The target is a nucleotidyltransferase from Bacteroidales.

Target sequence: MDRYQIIRIIHDYMSRKPVLKAWIFGSFARGEEKAQSDIDILFVPDFEHGSFTLLTHGGMYEDLKQLLGREVDLVVDGSLRPYAQESVERDKILVYERAS

Starting binder sequence: MEEELLKYTEKYLKEIAKLDDAAPLKILEIMLEILKKAVKGGKIEKKSSIASKIASGIIQYAKQLLKYNELSEESRKRAEKIIKKAKEFL

A model of the two together, with the target as the first chain:
């Protein structure tokens, strides 16, 4: 599975979930990943128009791990300490944004 | 109460994590205890899809804290213990 296929899978998956935006970051976004490296995903939940819960988060992790055939780190945007959030913001690449 | 907490937990975790490196650990411990009680009381079957997903959410957040927060050694051990216990439901 190549990088384009991985990004497309994430995009299509997030379009079907209570998610406003999603990015890749870390080694995968920098092009420094190994074949079995974890995929770091940052996303903005839709707390307003969908039910986003710990159950939802865990289900998305299980789904993405299965779809991508590798471990994922699934991080909620804005849930990190400010200094960690800034580091992630510098590396991130947009892979999904809800229309409108 | 437990349903309400489950519904809003991610929003609370997001806000609390901004303020303190270790504060989200308490919420994760509470969520883990709620899961354990629900399984023990027969409301949720152990190894069910629901139990696995809740446990996976707890694990994902605890791993996030280990990776992105500056945890004390004590807090790192707390996070690792949460992960170990949550894995019992996978």

All structures and outcomes here are computed predictions, and none has been measured in a laboratory.

What happens when the first step changes Asp20 to Lys in a binder loop?

Result: Predicted affinity decreases sharply. Asp20 only grazes target Arg81, whereas Lys hydrogen-bonds to the backbone of target Gly78. Binder Glu10 meanwhile loses contacts with target Phe47, Phe52 and His57, which may outweigh the gain. The starting design remains the incumbent, the best so far.

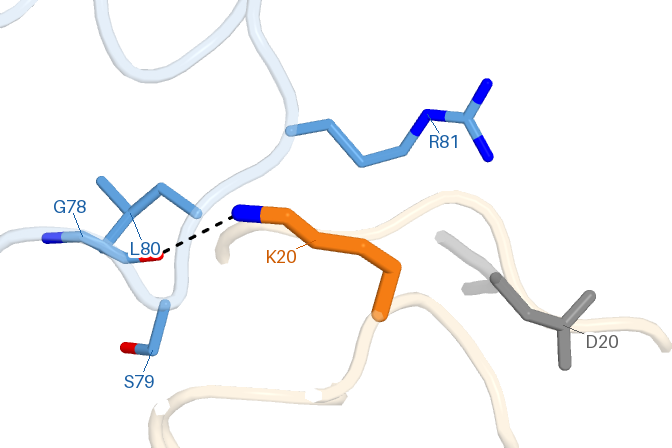
Asp20 to Lys near target Gly78 and Arg81, with the old side chain gray, the new one orange and target residues blue. These views use one predicted model apiece and draw its polar contacts as dashes; only those that persist from model to model count as bonds in the text.

How does Glu10 to Ser, in the binder's first helix, fare?

Result: The modelled interaction gets weaker, so Glu stays. It lies against target Phe47, Phe52, Thr53 and Leu54 and hydrogen-bonds to His57. Ser merely skims this patch and is probably too short to cover it.

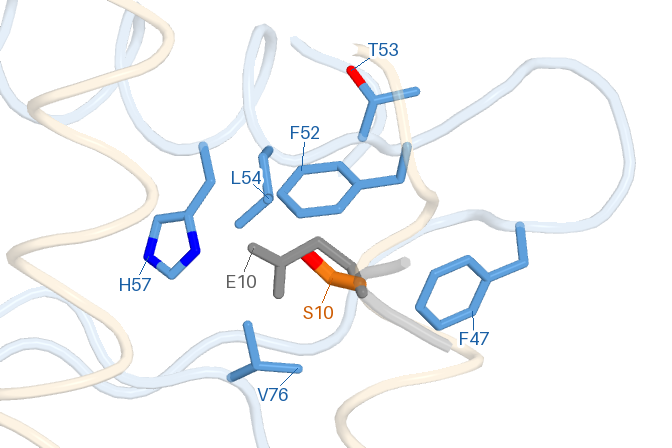
Glu10 to Ser beside target Phe47, Phe52, Thr53, Leu54 and His57.

What does Pro24 to Arg do in the binder's second helix?

Result: The modelled interface improves, and Arg24 joins the incumbent. Pro has no lasting target contact, while Arg reaches the backbone of target Ser79 with a hydrogen bond that Pro cannot donate. That bond may explain the gain, though first-helix contacts also rearrange.

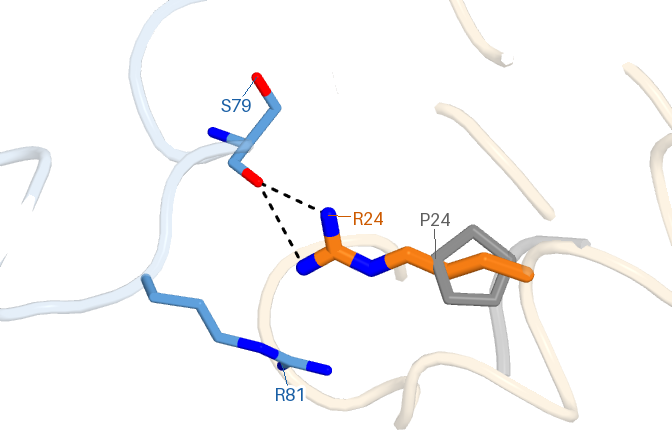
Pro24 to Arg with target Ser79 and Arg81.

What follows from Ser52 to Asp in the binder's third helix?

Result: The modelled interaction gets much weaker, and the change is dropped. Ser hydrogen-bonds to target Glu62. Asp instead puts a negative charge beside that carboxylate, likely turning attraction into repulsion.

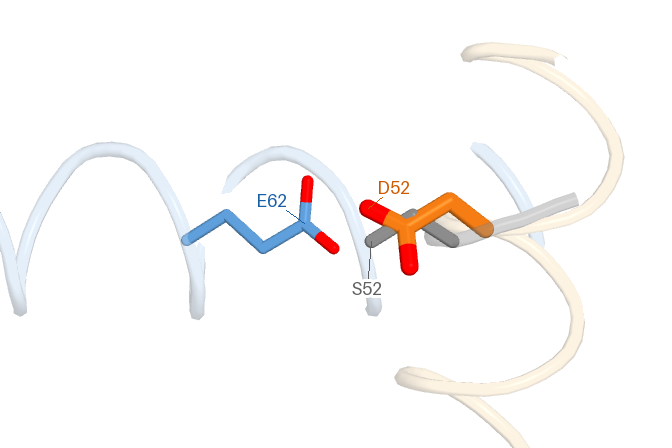
Ser52 to Asp beside target Glu62.

What if the neighbouring binder residue changes, Lys53 to Arg?

Result: Predicted affinity decreases greatly, so Lys stays. Both side chains rest against target Leu55, Gly58 and Gly59, so the local contacts do not explain the loss.

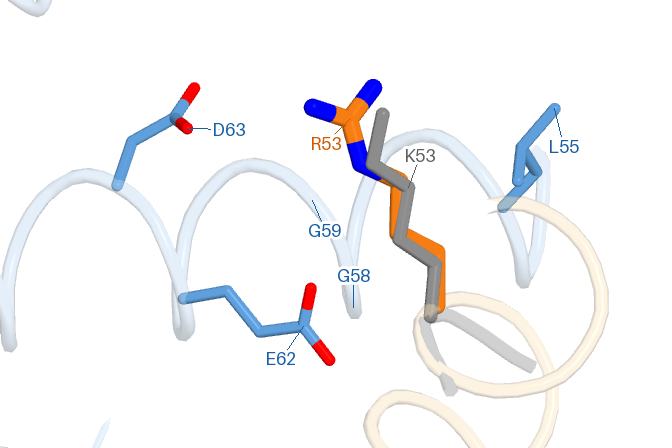
Lys53 to Arg with target Leu55, Gly58 and Gly59.

How does the binder's third helix respond to Ile58 to Val?

Result: The modelled interface deteriorates markedly, and Ile is retained. Both residues touch target Leu54. Val is one carbon smaller and may fill the space against that leucine less snugly.

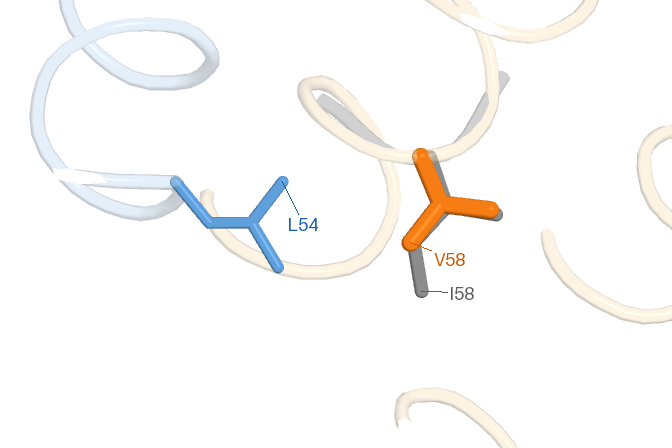
Ile58 to Val against target Leu54.

What comes of Ala17 to Gly in the loop after the binder's first helix?

Result: Predicted affinity increases, and Gly17 is carried forward. Ala only brushes target Gly78, and Gly makes no steady contact, leaving the gain unexplained by contacts. Glycine's backbone freedom might help the loop settle.

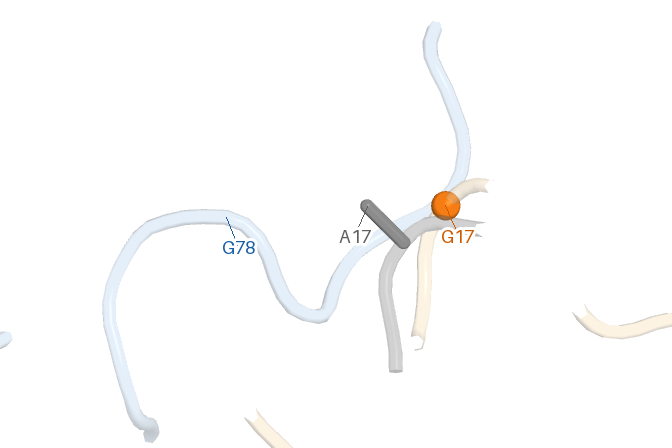
Ala17 to Gly near target Gly78.

What is the effect of Ile34 to Phe in the binder's second helix?

Result: Predicted affinity is about unchanged, and the incumbent keeps Ile. Neither side chain consistently meets the target, which probably explains why the extra bulk matters little.

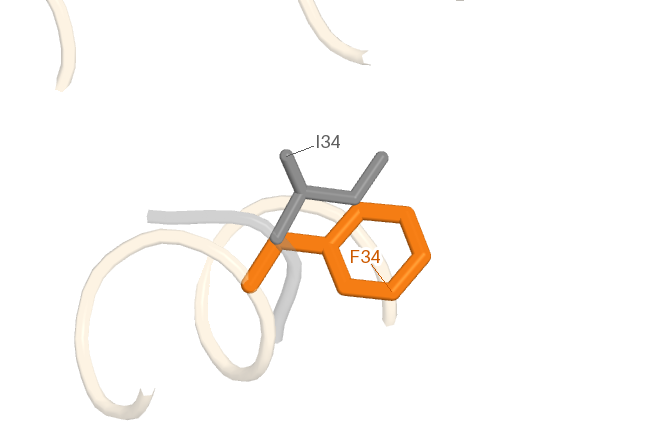
Ile34 to Phe, with no target residue near enough to draw.

How does Tyr68 to Asn, in the binder's third helix, turn out?

Result: The modelled interaction gets weaker, so Tyr stays. It nestles among target Phe25, Val75, Leu80 and Ala84 and hydrogen-bonds to Asp73. Asn instead touches target Tyr83 and bonds to it through the binder backbone, apparently a poor substitute for the ring's broad packing.

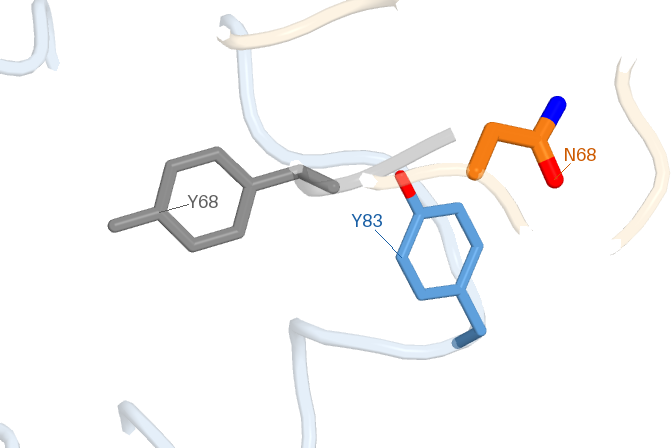
Tyr68 to Asn near target Tyr83, with the old binder overlaid on the new pose.

What happens with Gly57 to Asp in the same binder helix?

Result: The modelled interface deteriorates severely, and Gly is kept. Gly lightly touches target Leu54 and Gly58. With Asp, the binder cannot be placed reliably, so any explanation is tentative, but there may be no room for a charged side chain.

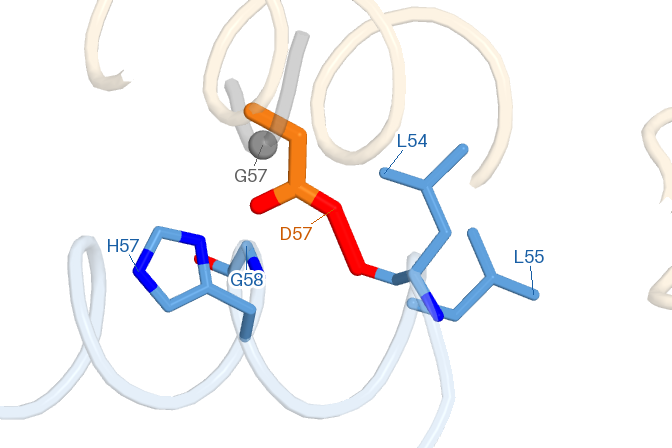
Gly57 to Asp with target Leu54, Leu55, His57 and Gly58.

What does Gln60 to Arg do in the binder's third helix?

Result: Predicted affinity decreases steeply, and the incumbent stands. Gln lies against target Tyr61 and hydrogen-bonds to the backbone of target Val72 and Leu74. Arg keeps the packing but loses those bonds, suggesting that the amide's reach and bonding pattern matter.

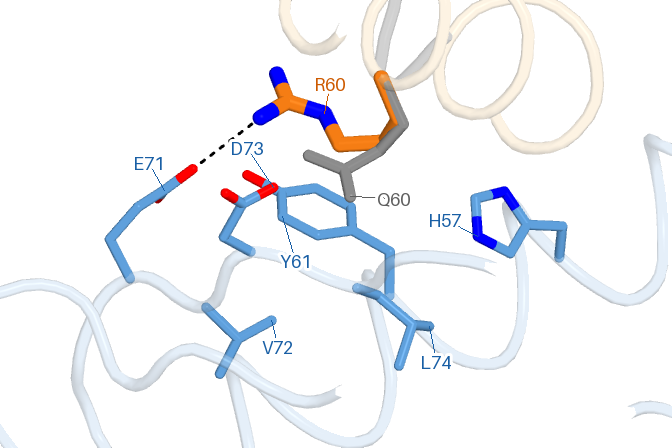
Gln60 to Arg with target Tyr61, Val72 and Leu74.

And Gln60 to Glu, at the same binder position?

Result: The modelled interaction gets weaker, so Gln remains. Similar in shape, Glu preserves the contact with target Tyr61 and the bond to Leu74, perhaps why it costs less than Arg. However, it loses the bond to target Val72 and brings negative charge near Glu71 and Asp73.

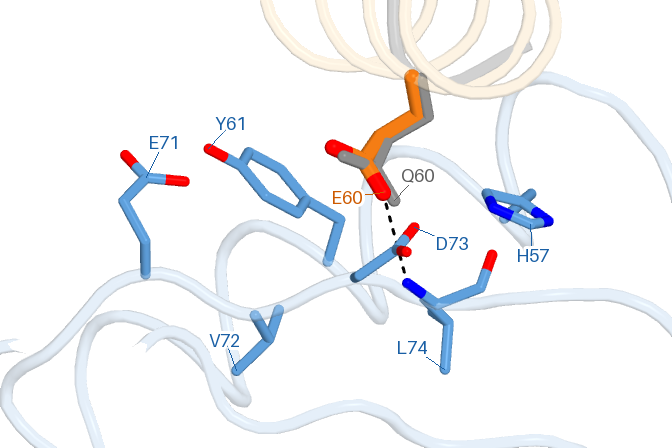
Gln60 to Glu with target Tyr61, Glu71, Val72, Asp73 and Leu74.

Where does Leu19 to Asn, in the binder's first loop, lead?

Result: The modelled interaction gets stronger, and Asn19 enters the incumbent. Leu bonds to target Arg81 through its backbone, while Asn offers a polar side chain for the hydrogen bond. Binder Lys18 also gains contacts with target Gly78 and Ser79, so the whole loop may sit better.

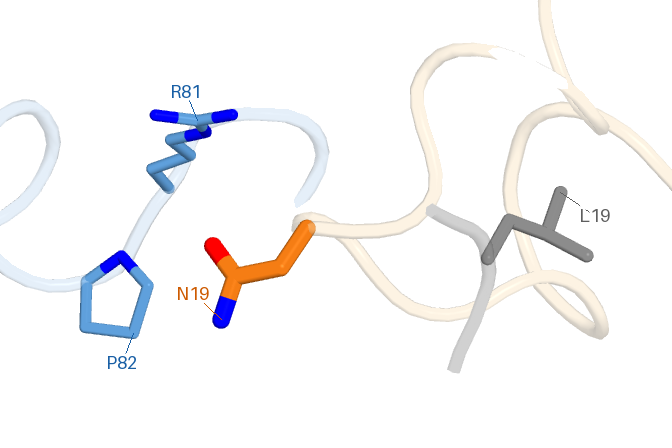
Leu19 to Asn near target Arg81 and Pro82, with the old binder overlaid on the new pose.

What if the next step changes Arg24 to Lys in the binder's second helix?

Result: The modelled interface holds about level, and Arg stays. Both residues hydrogen-bond to the backbone of target Ser79, suggesting that either long donor can serve.

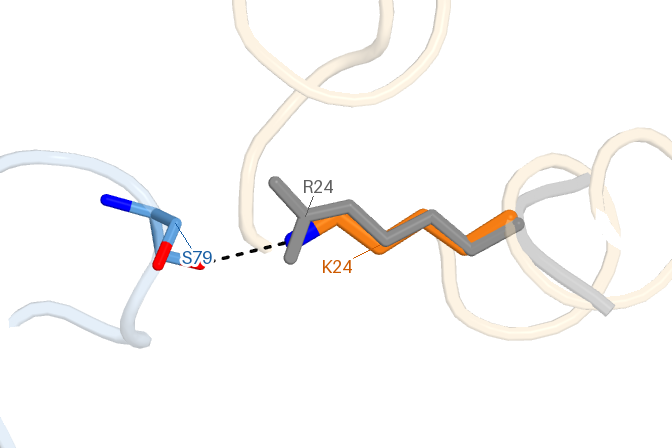
Arg24 to Lys beside target Ser79.

How does the binder's first loop take Asn19 to Trp?

Result: Predicted affinity decreases, so Asn is retained. Trp gives up the hydrogen bond to target Arg81 and scarcely meets it, while binder Lys18 loses its hold on target Gly78 and Ser79. A small polar residue seems to suit this position better than Leu or Trp.

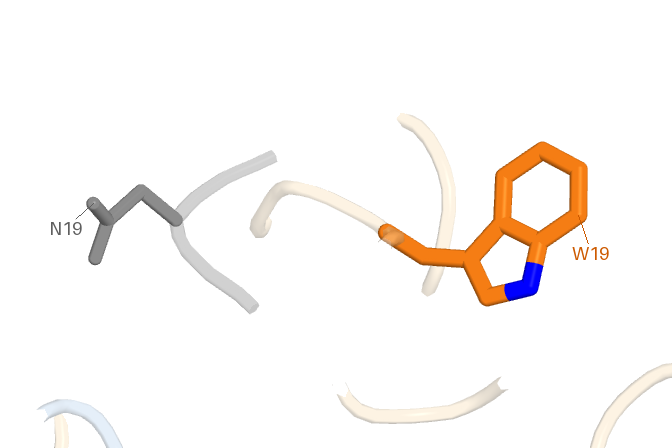
Asn19 to Trp, with the old binder overlaid on the new pose and no target residue near enough to draw.

What about Leu5 to Asp in the binder's first helix?

Result: The modelled interface deteriorates, and Leu stays. Leu grazes target Thr53, Leu54 and Leu55, whereas Asp makes no lasting contact. Binder Leu6 and Thr9 also lose packing, so the charge may unsettle this largely nonpolar edge.

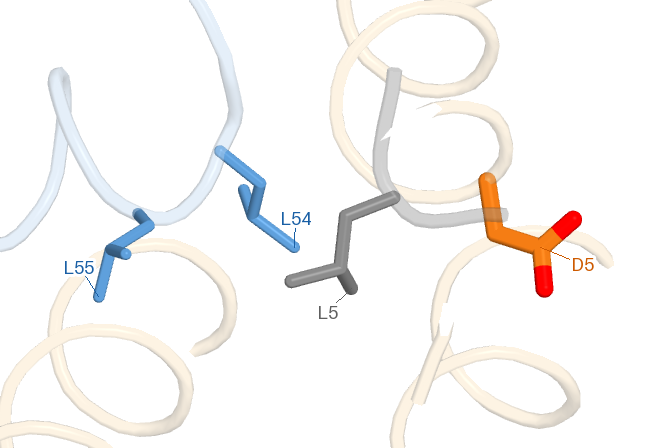
Leu5 to Asp near target Leu54 and Leu55.

How does Ile58 to Val fare in the third helix now that the binder carries Gly17 and Asn19?

Result: Again the modelled interaction gets much weaker, and Ile is kept. Ile presses against target Leu54, which Val now hardly reaches. The repeated loss supports a need for the larger side chain.

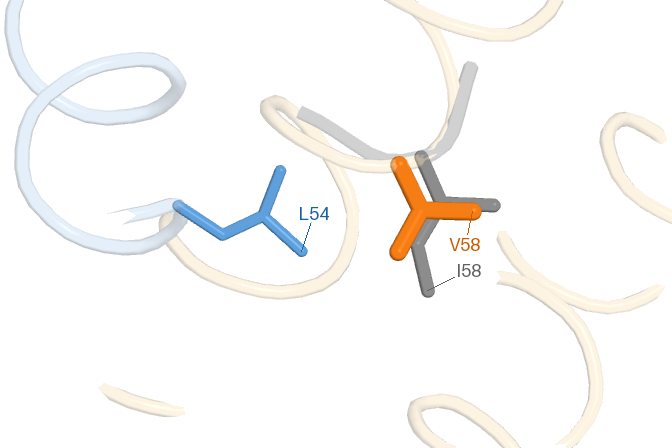
Ile58 to Val beside target Leu54.

What follows from Gln64 to Met in the binder's third helix?

Result: There is a large decrease in predicted affinity, so Gln remains. Met keeps the contact with target Val75 and adds Ser79 and Leu80, but forfeits Gln's hydrogen bonds to target Asp73 and the Leu74 backbone. Added packing apparently cannot replace them.

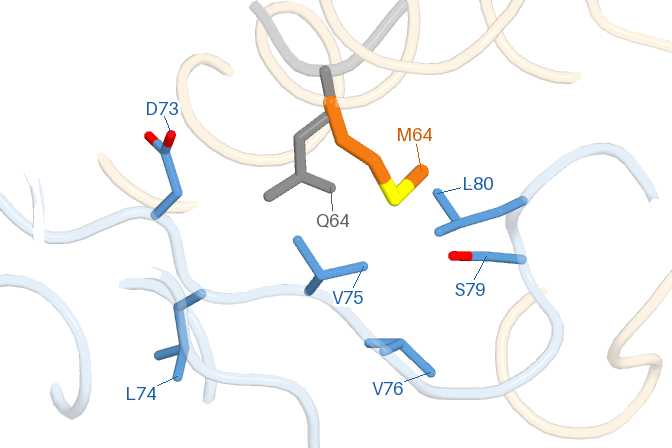
Gln64 to Met with target Asp73, Leu74, Val75, Ser79 and Leu80.

What does Tyr61 to Val do in that same binder helix?

Result: The modelled interface deteriorates greatly, and the change is discarded. Tyr packs against target Leu54 and His57 and hydrogen-bonds to the histidine. Val only brushes His57, so the lost reach and hydroxyl probably account for the drop.

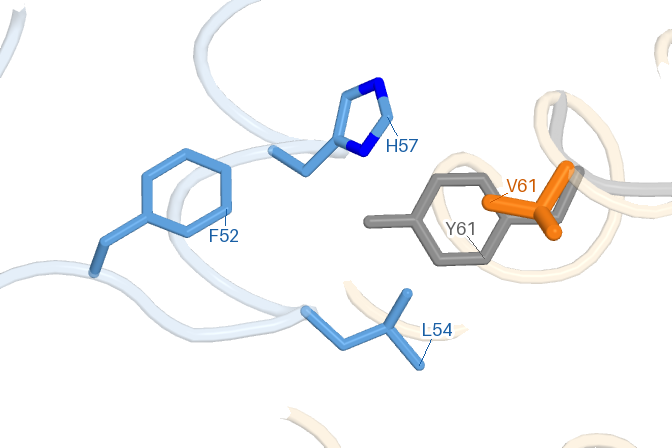
Binder Tyr61 to Val with target Phe52, Leu54 and His57.

The best design overall combines Ala17 to Gly, Leu19 to Asn and Pro24 to Arg. Its modelled interaction is much stronger than the starting design's, and its interface is predicted with confidence.

Final binder sequence: MEEELLKYTEKYLKEIGKNDDAARLKILEIMLEILKKAVKGGKIEKKSSIASKIASGIIQYAKQLLKYNELSEESRKRAEKIIKKAKEFL

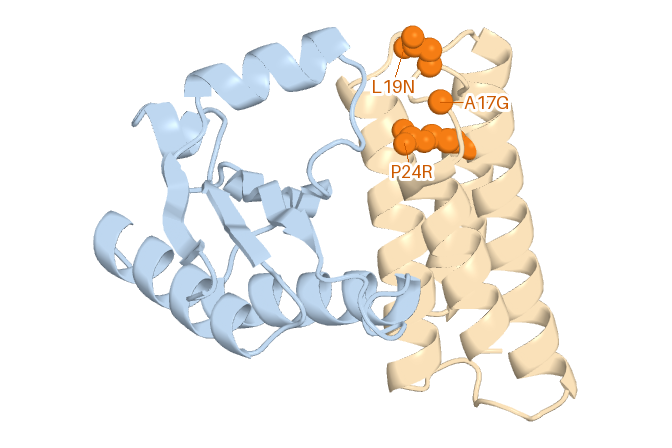
The final complex, with the target pale blue, the binder pale orange and side chains that differ from the start as orange spheres.

Against this target, the predictions favor a binder whose third helix combines close packing with neutral hydrogen bonding. Binder Ile58 and Tyr61 cover target Leu54, and binder Tyr68 spreads its ring over target Phe25 and Leu80. The amides of binder Gln60 and Gln64 engage the target strand from Val72 to Val75. The binder also does best with tiny Gly57, with Lys53, and with the Ser52 hydroxyl facing target Glu62. Binder Lys67 forms salt bridges with target Asp40 and Asp73, though no step tests it.

Along the target loop from Gly78 to Arg81, the predictions favor a binder with flexible Gly17, small polar Asn19, Asp20 rather than Lys, and a long donor, Arg or Lys, at position 24. They disfavor acidic residues at binder positions 5, 52, 57 and 60, shorter side chains at 10, 58, 61 and 68, a bulky ring at 19, and trading the amides at 60 and 64 for charge or nonpolar packing.